# A nanobody against the helical face of an acylphosphatase

A glutamate projects from a helix of *Thiobacillus denitrificans* acylphosphatase, a charged landmark beside a stretch of small, nonpolar side chains. This surface was the target for a 125-residue nanobody. All structures here were computed models, and all binding outcomes were predicted from them rather than measured.

Target sequence: MKTLHLQIEGRVQGVWFRESMRREAERLGVDGWVRNRPDGSVEAVVQGTDEAVAALVAWAKMGPPLAHVERVDLSETEGEYSGFEKRSD

Starting nanobody: EVQLVESGGGLVQPGGSLTLSCAASGFTVSRYFNAWYRQAPGKKRELVAGITSSGRTYYMDSVKGRFTISRDNAKNSVYLQMNSLRAEDTAVYYCATTRFLGGSSGSIEDVYVLWGQGTLVTVSS

In silico complex, binder last:
Amino acid sequence: MKTLHLQIEGRVQGVWFRESMRREAERLGVDGWVRNRPDGSVEAVVQGTDEAVAALVAWAKMGPPLAHVERVDLSETEGEYSGFEKRSD
Amino acid sequence: EVQLVESGGGLVQPGGSLTLSCAASGFTVSRYFNAWYRQAPGKKRELVAGITSSGRTYYMDSVKGRFTISRDNAKNSVYLQMNSLRAEDTAVYYCATTRFLGGSSGSIEDVYVLWGQGTLVTVSS
């Protein structure tokens, strides 16, 4: 079981990133949330089995079709999550 | 040396079927998340299907019900059975294995993806 914080940099807002990530998380059985940040980045917390979390991070490095992901920074974090939520800024 | 080698691609008519194979060497494939990705010309590489070490499977919406991912641990191989193929399935298909990379402190620093060279699938009349 892993809980990771993701800071996602690049051309990542206005490209369906949050909804695409929610759909991928649902497919992979990953809980957590995703939101847009005022600085133009996307921020997420992802929680699940090691393999499911790694797969979602690998997806996030590519992003949805219109995104251009430049960097994904990972850090371990804590929390208990159920479902995957698209959060408002 | 660790590697993944895809095979089984080719030209097929709409509605047809293909089976893709991915042979792993230098590591035990069943210990990791294994996936098939695809990349059509001018598009980004996208996750098509995945299988965990415990055998749980995942599919993108557009292929659910038509494609089946599986693994043969004795052959150290991963497969993608593709049925009811459509023109939009035309792409180079890549086998991939995903794992965490730890840092000097033992914490997670990154995710590593080992890619195969790809196999071309063309769905055309």
């Amino acid at each position: 079981m892993k809980t990771l914080h993701l800071q996602i940099e690049g051309r990542v807002q206005g490209v369906w990133f949050r909804e695409s990530m929610r759909r991928e998380a649902e497919r992979l059985g990953v809980d957590g949330w995703v939101r847009n940040r005022p600085d133009g980045s996307v921020e997420a917390v992802v929680q699940g089995t090691d393999e499911a979390v790694a797969a979602l991070v690998a997806w996030a490095k590519m992003g949805p079709p219109l995104a251009h992901v430049e960097r994904v920074d990972l850090s371990e974090t804590e929390g208990e999550y159920s479902g995957f939520e698209k959060r408002s800024d | 040396e660790v590697q993944l080698v895809e095979s089984g691609g080719g030209l097929v008519q709409p509605g047809g079927s293909l089976t893709l194979s991915c042979a792993a060497s230098g590591f035990t494939v069943s210990r990791y998340f294994n996936a098939w990705y695809r990349q059509a010309p001018g598009k980004k590489r996208e996750l098509v299907a995945g299988i965990t070490s415990s055998g749980r499977t995942y599919y993108m919406d557009s292929v659910k019900g038509r494609f089946t991912i599986s693994r043969d641990n004795a052959k150290n191989s991963v497969y993608l059975q593709m049925n009811s193929l459509r023109a939009e399935d035309t792409a180079v298909y890549y086998c991939a294995t995903t794992r965490f990379l730890g840092g000097s402190s033992g914490s997670i620093e990154d995710v590593y993806v080992l890619w195969g060279q790809g196999t071309l699938v063309t769905v055309s009349s």

Numbering runs sequentially along each chain, not by an antibody scheme. Each trial changed the parent sequence, meaning the best nanobody so far, in or beside its binding loops, CDR1 to CDR3.

## CDR3 and the aromatic side chains

Trial 1 made Ile108Leu in CDR3, where isoleucine had rested against the target's Lys2, Leu4 and Glu76, with a backbone hydrogen bond to Glu76. Frankly, the prediction looked like a step backward. The variant could not be placed reliably, but leucine's different branching may have suited these strands less well.

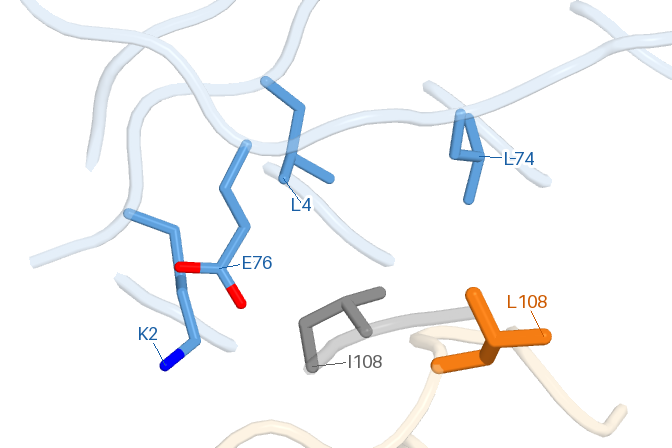
Ile108Leu is overlaid on the parent's pose, with the old side chain gray, the new one orange, and target Lys2, Leu4, Leu74 and Glu76 blue. Each close-up shows one of several predicted models, with close polar atoms joined by dashes; a bond that most other predictions lack is treated as absent in the text.

Trial 2, Val111Ala, shortened a CDR3 side chain that lay on the target's helical Ala54 and Val57. On its own, the change was predicted to disfavor binding strongly. No dependable pose emerged; losing two methyl groups probably left a gap against the helix.

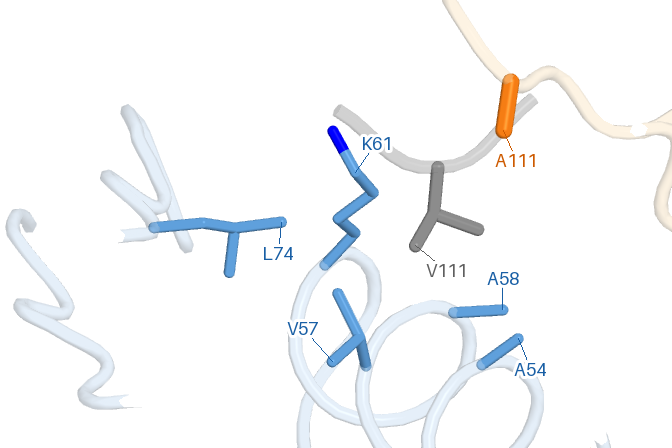
Val111Ala is overlaid on the parent's pose near target Ala54, Val57 and Ala58.

Trial 3 paired Phe33Glu in CDR1 with Tyr58Phe in CDR2. The phenylalanine had touched target Glu51, the landmark glutamate, and Ala55; the tyrosine had touched target Arg27 and Leu28. The pair was predicted to make the nanobody bind far worse. Its placement was uncertain, and although repulsion from Glu51 was plausible, neither change could be blamed alone.

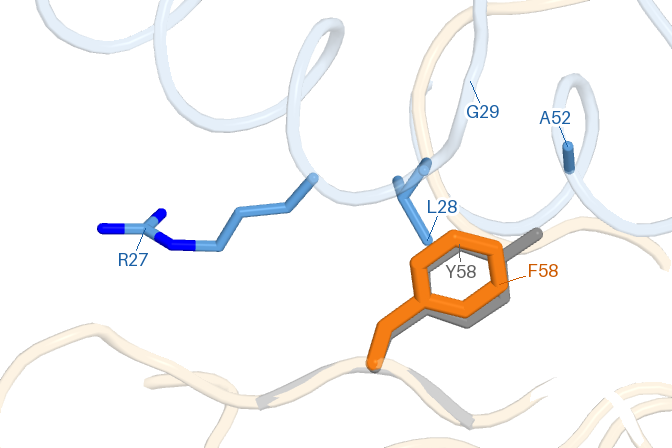
Tyr58Phe is overlaid on the parent's pose beside target Arg27 and Leu28.

Trial 4, Phe33Leu, exchanged the ring over target Glu51 and Ala55 for a branched aliphatic group. Against the parent sequence, the variant lost on predicted affinity. With no trustworthy pose, the tentative reading was that hydrophobicity alone could not replace a flat ring.

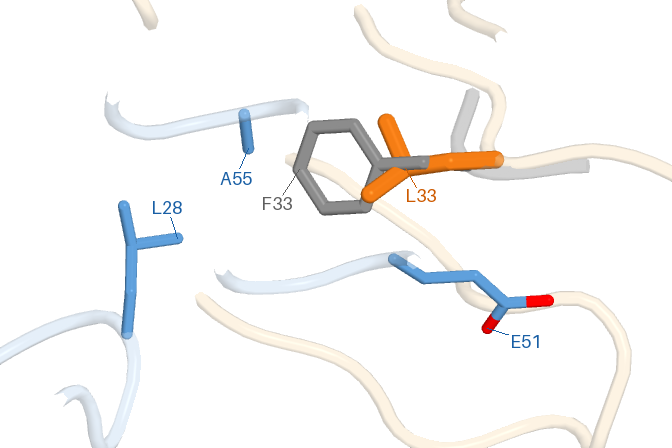
Phe33Leu is shown with target Leu28, Glu51 and Ala55.

Trial 5 combined Tyr32Asp, at a CDR1 residue that grazed target Glu51, with Val111Ala, over target Ala54 and Val57. Carrying both, the nanobody was expected to attach far less firmly. It had no reliable pose. Val111Ala had been very costly alone, so the aspartate's effect remained unknown.

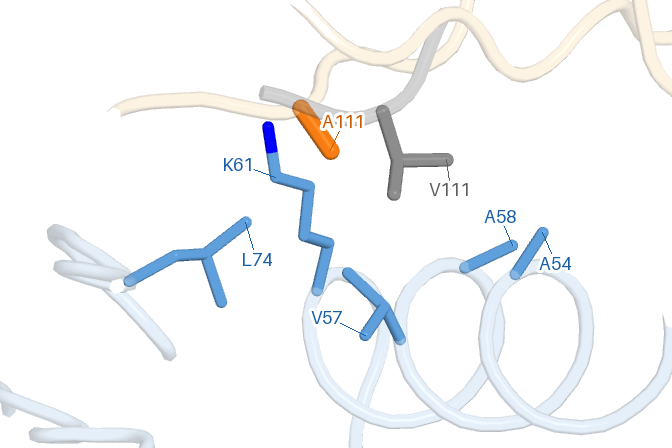
Val111Ala is shown with target Ala54, Val57 and Ala58.

## The alanine patch and its borders

Trial 6 made Thr98Ile in CDR3, where threonine had touched target Ala54. Computationally, this nanobody bound far more favorably than the parent sequence, and it took over that role. Isoleucine covered target Ala54, Ala55 and Ala58, whose methyl groups probably suited a nonpolar partner better than a hydroxyl. Elsewhere, binder Phe33 gained a backbone hydrogen bond to target Glu51, and target Lys2 exchanged its contact with binder Ile108 for a salt bridge to binder Glu109.

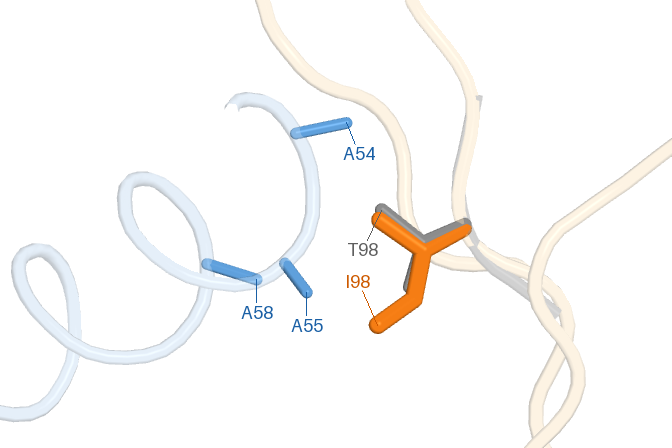
Thr98Ile is shown with target Ala54, Ala55 and Ala58.

Trial 7, Ile98Val, trimmed the side chain spanning those alanines. Honestly, the prediction looked like a wash, and Ile98 stayed. Valine reached only target Ala54, just as the similarly shaped threonine had. This suggested that removing the hydroxyl mattered more than extending the reach.

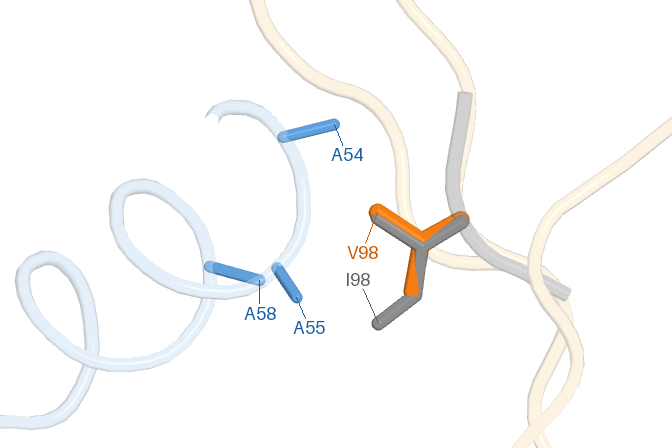
Ile98Val is shown with target Ala54, Ala55 and Ala58.

Trial 8 brought Glu109Gln and Val113Tyr into CDR3. The glutamate had paired with target Lys2 while sitting near the like-charged Glu76, and the valine had skimmed target Ala58. Taken together, the changes appeared to disfavor modelled binding strongly. No convincing pose was found, leaving both a lost salt bridge and crowding by tyrosine as possible causes.

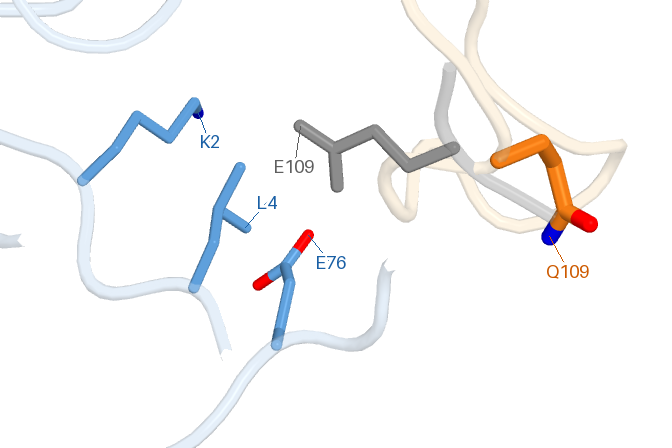
Glu109Gln is shown with target Lys2, Leu4 and Glu76.

Trial 9 made Thr52Asn and Tyr58Val in CDR2, where threonine had brushed target Glu51 and tyrosine had leaned on target Arg27 and Leu28. The pair left predicted binding about the same and was not kept. Asparagine settled against Glu51, while valine scarcely reached the tyrosine's partners. Either the ring was dispensable or the two effects offset each other.

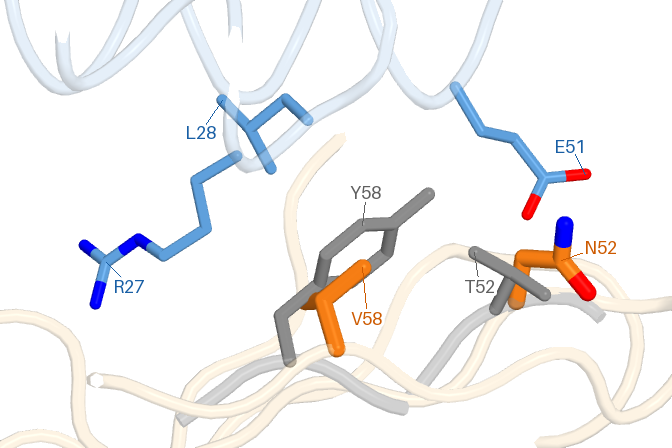
Tyr58Val and Thr52Asn are shown with target Arg27, Leu28 and Glu51.

Trial 10, Val111Thr, put a hydroxyl on the side chain contacting target Ala54, Val57 and Ala58. Against the parent sequence, it lost heavily on predicted affinity. The pose was unresolved, but because size hardly changed, the likely cost was burying a polar group without a hydrogen-bond partner.

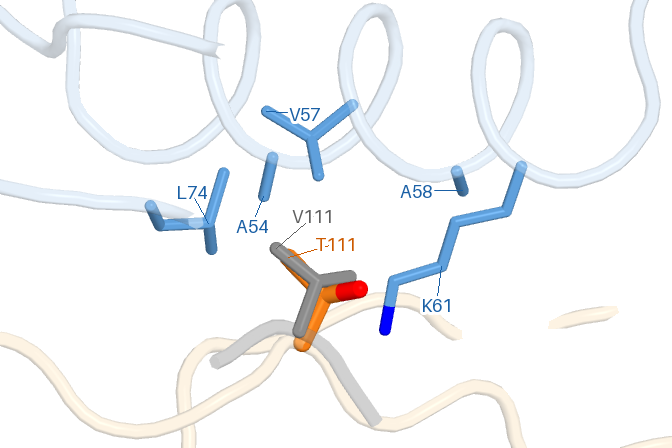
Val111Thr is shown with target Ala54, Val57 and Ala58.

Trial 11, Tyr58Arg, replaced the ring lying on target Arg27 and Leu28. With this change, the nanobody was expected to hold on much less firmly. Arginine hydrogen-bonded to the backbone of both residues and touched Leu28, while binder Glu109 lost its salt bridge. Placing a positive charge near Arg27 may have cost more than the new bonds repaid.

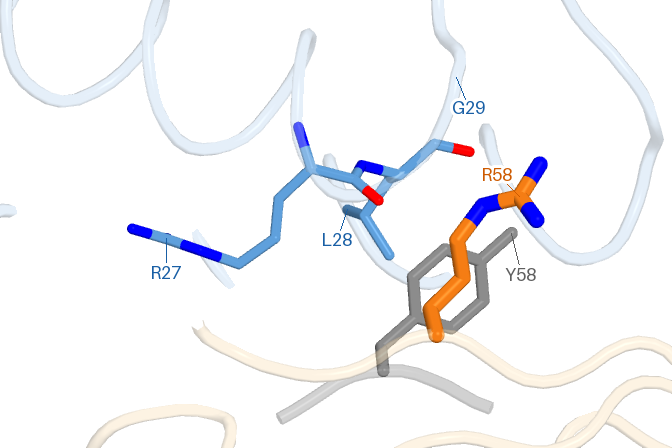
Tyr58Arg is shown with target Arg27, Leu28 and Gly29.

## From the strands across to the glutamate

Trial 12 joined Thr52Lys, at the light contact with target Glu51, to Glu109Ile, at the salt bridge with target Lys2. In the computation, the variant bound more favorably and became the parent sequence. The new lysine hydrogen-bonded to target Thr49 and touched Glu51 and Ala52, while isoleucine lay across target Lys2, Leu4 and Leu74. Nonpolar packing and relief of repulsion from target Glu76 may have helped, though this trial alone could not divide the credit.

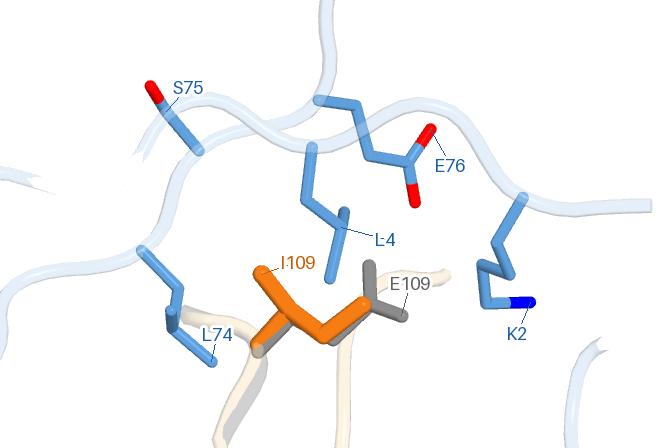
Glu109Ile is shown with target Lys2, Leu4, Leu74 and Glu76.

Trial 13 made Phe100Ile and Asp110Thr in CDR3. The ring had bridged the target's strand residues Lys2 and Leu4 and helical Asp50, Val53 and Ala54; the aspartate had formed a salt bridge with target Lys61. The mutant looked like a setback for predicted binding. Isoleucine missed Leu4 and Val53, and threonine only grazed Lys61 and target Leu74. Either loss could have been responsible.

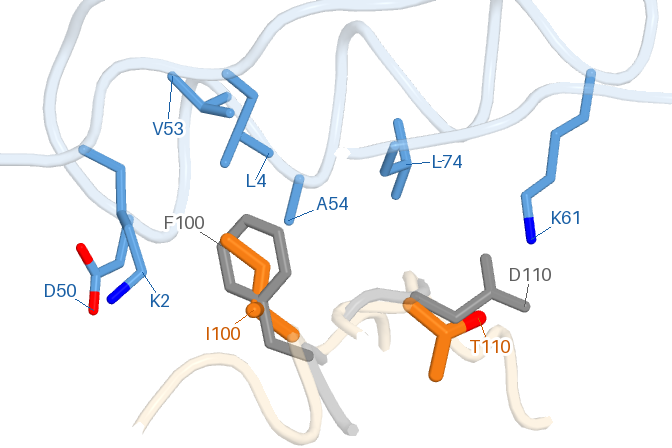
Phe100Ile and Asp110Thr are shown with target Leu4, Val53, Ala54 and Lys61.

Trial 14, Phe33Trp, enlarged the CDR1 ring that now touched target Leu28, Glu51 and Ala55. By itself, the change appeared to weaken computed binding greatly. No reliable pose was obtained, but with leucine also unfavorable, the site seemed to need phenylalanine's particular size and shape.

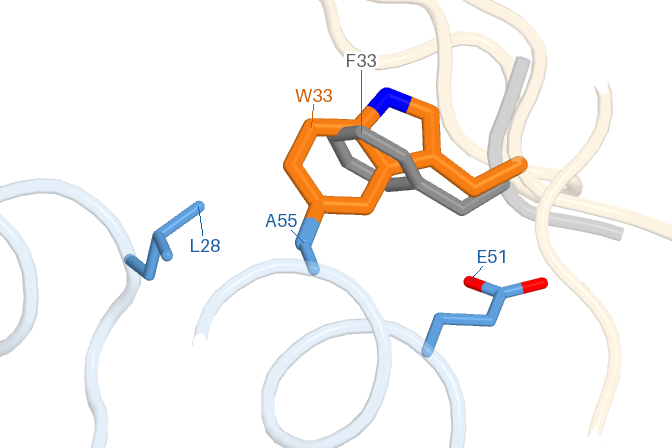
Phe33Trp is shown with target Leu28, Glu51 and Ala55.

Trial 15, Phe100Ser, removed the ring between the target's Leu4 strand and Val53 helix. The change made the nanobody a worse predicted binder. Serine held no lasting target contact, and binder Ile109 lost touch with target Lys2 and Leu74. New contacts elsewhere apparently did not compensate for the missing nonpolar bulk.

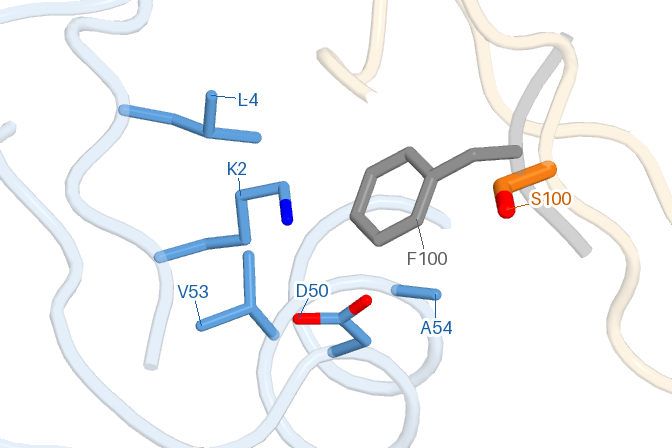
Phe100Ser is shown with target Lys2, Leu4, Asp50, Val53 and Ala54.

## CDR2 and its neighbors

Trial 16 made Ser53Tyr and Tyr59Trp in CDR2. Serine had hydrogen-bonded to target Glu51 through both backbone and side chain, while the old tyrosine had lightly touched target Arg27. The variant fell far behind the parent sequence on predicted affinity. Those hydrogen bonds vanished and tryptophan found no stable contact. Losing the bonds was a plausible cause, though neither change was tested alone.

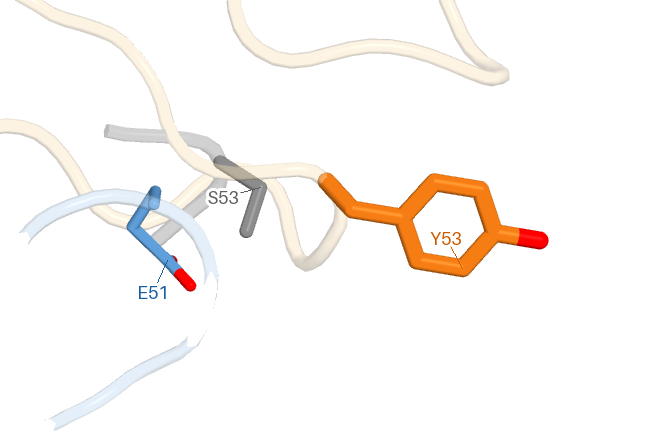
Ser53Tyr is shown with target Glu51.

Trial 17 combined Phe33Ser, at the ring on target Leu28, Glu51 and Ala55, with Tyr58Phe. The tyrosine had touched target Arg27 and Leu28 and, in this parent, hydrogen-bonded to target Glu24. Carrying both changes, the nanobody was expected to attach far more weakly. It could not be positioned with confidence. The other substitutions at binder position 33 cast suspicion on the serine, but Tyr58Phe was never isolated.

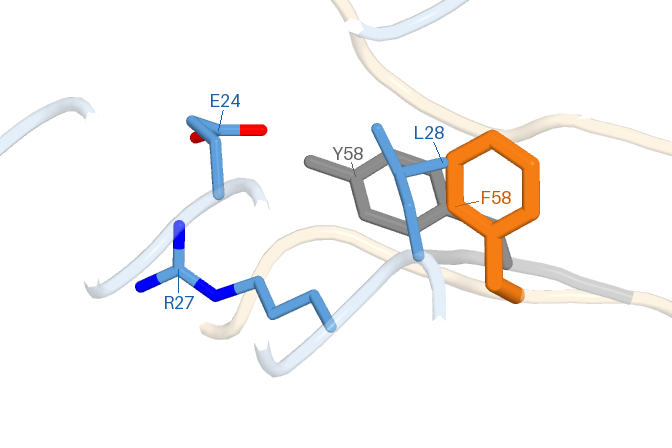
Tyr58Phe is overlaid on the parent's pose beside target Glu24, Arg27 and Leu28.

Trial 18, Lys52Thr, restored threonine where lysine had contacted target Thr49, Glu51 and Ala52. Computationally, it bound more favorably and became the parent sequence. Threonine rested on Glu51, and binder Phe33 regained its backbone hydrogen bond there, perhaps because the shorter side chain let the loops seat better. The reversal also pointed to Glu109Ile as the useful change in trial 12.

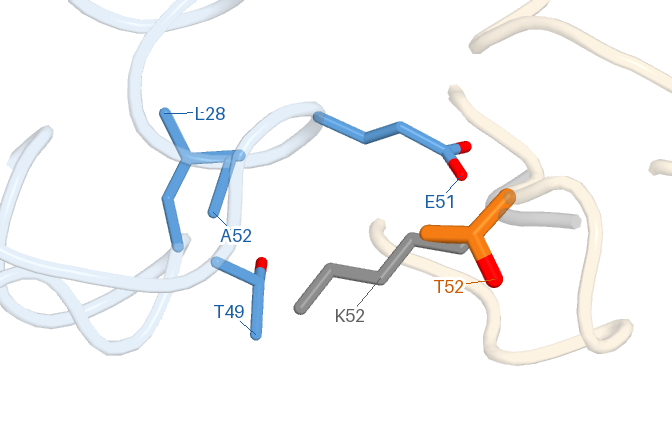
Lys52Thr is shown with target Thr49, Glu51 and Ala52.

Trial 19, Ser53Thr, added a methyl group to the serine bonded to target Glu51. In honest terms, the prediction looked like a step down. Threonine kept those bonds and added packing against Glu51, but binder Phe33 lost its backbone bond. Crowding was possible, although that bond had been lost without penalty in other trials, so the contacts did not fully explain the result.

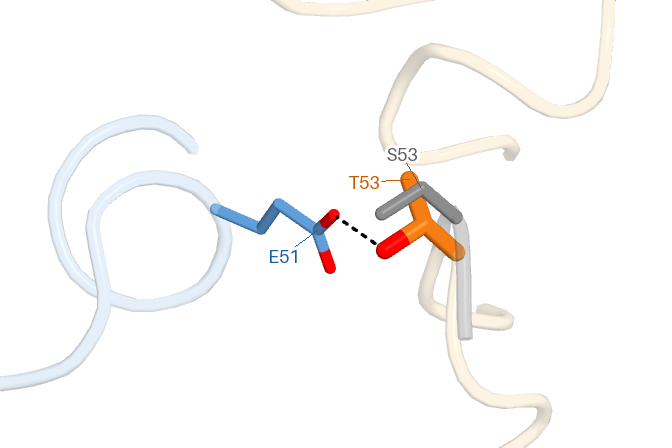
Ser53Thr is shown with target Glu51.

## The whole interface

The best design came from trial 18. It carried Thr98Ile and Glu109Ile, had a confidently modelled interface, and was predicted to bind far better than the start.

Its sequence: EVQLVESGGGLVQPGGSLTLSCAASGFTVSRYFNAWYRQAPGKKRELVAGITSSGRTYYMDSVKGRFTISRDNAKNSVYLQMNSLRAEDTAVYYCATIRFLGGSSGSIIDVYVLWGQGTLVTVSS

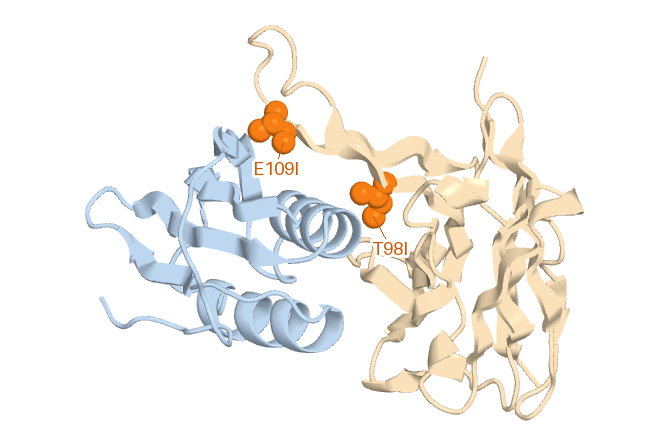
The final complex is shown with the target pale blue, the binder pale orange, and side chains differing from the start as orange spheres.

For this target, the predictions favored a nonpolar CDR3 surface: isoleucine or valine at 98 and valine at 111 on the helix, isoleucine at 109 on the strands, and phenylalanine at 100 between them. Around target Glu51, they favored a closely fitted group of binder residues, the aromatic Phe33, the compact Thr52 and the small hydrogen-bond donor Ser53.

The model also retained binder Asp110's salt bridge to target Lys61, never tested alone. Two untested framework residues completed the site: binder Tyr37 lay on target Met62, and binder Lys44 hydrogen-bonded to the target backbone nearby.

On the binder, the predictions argued against hydroxyls at 98 or 111, smaller side chains at 100 or 111, leucine at 108, a resized side chain at 33, extra bulk at 53, and long, positively charged residues at 52 or 58.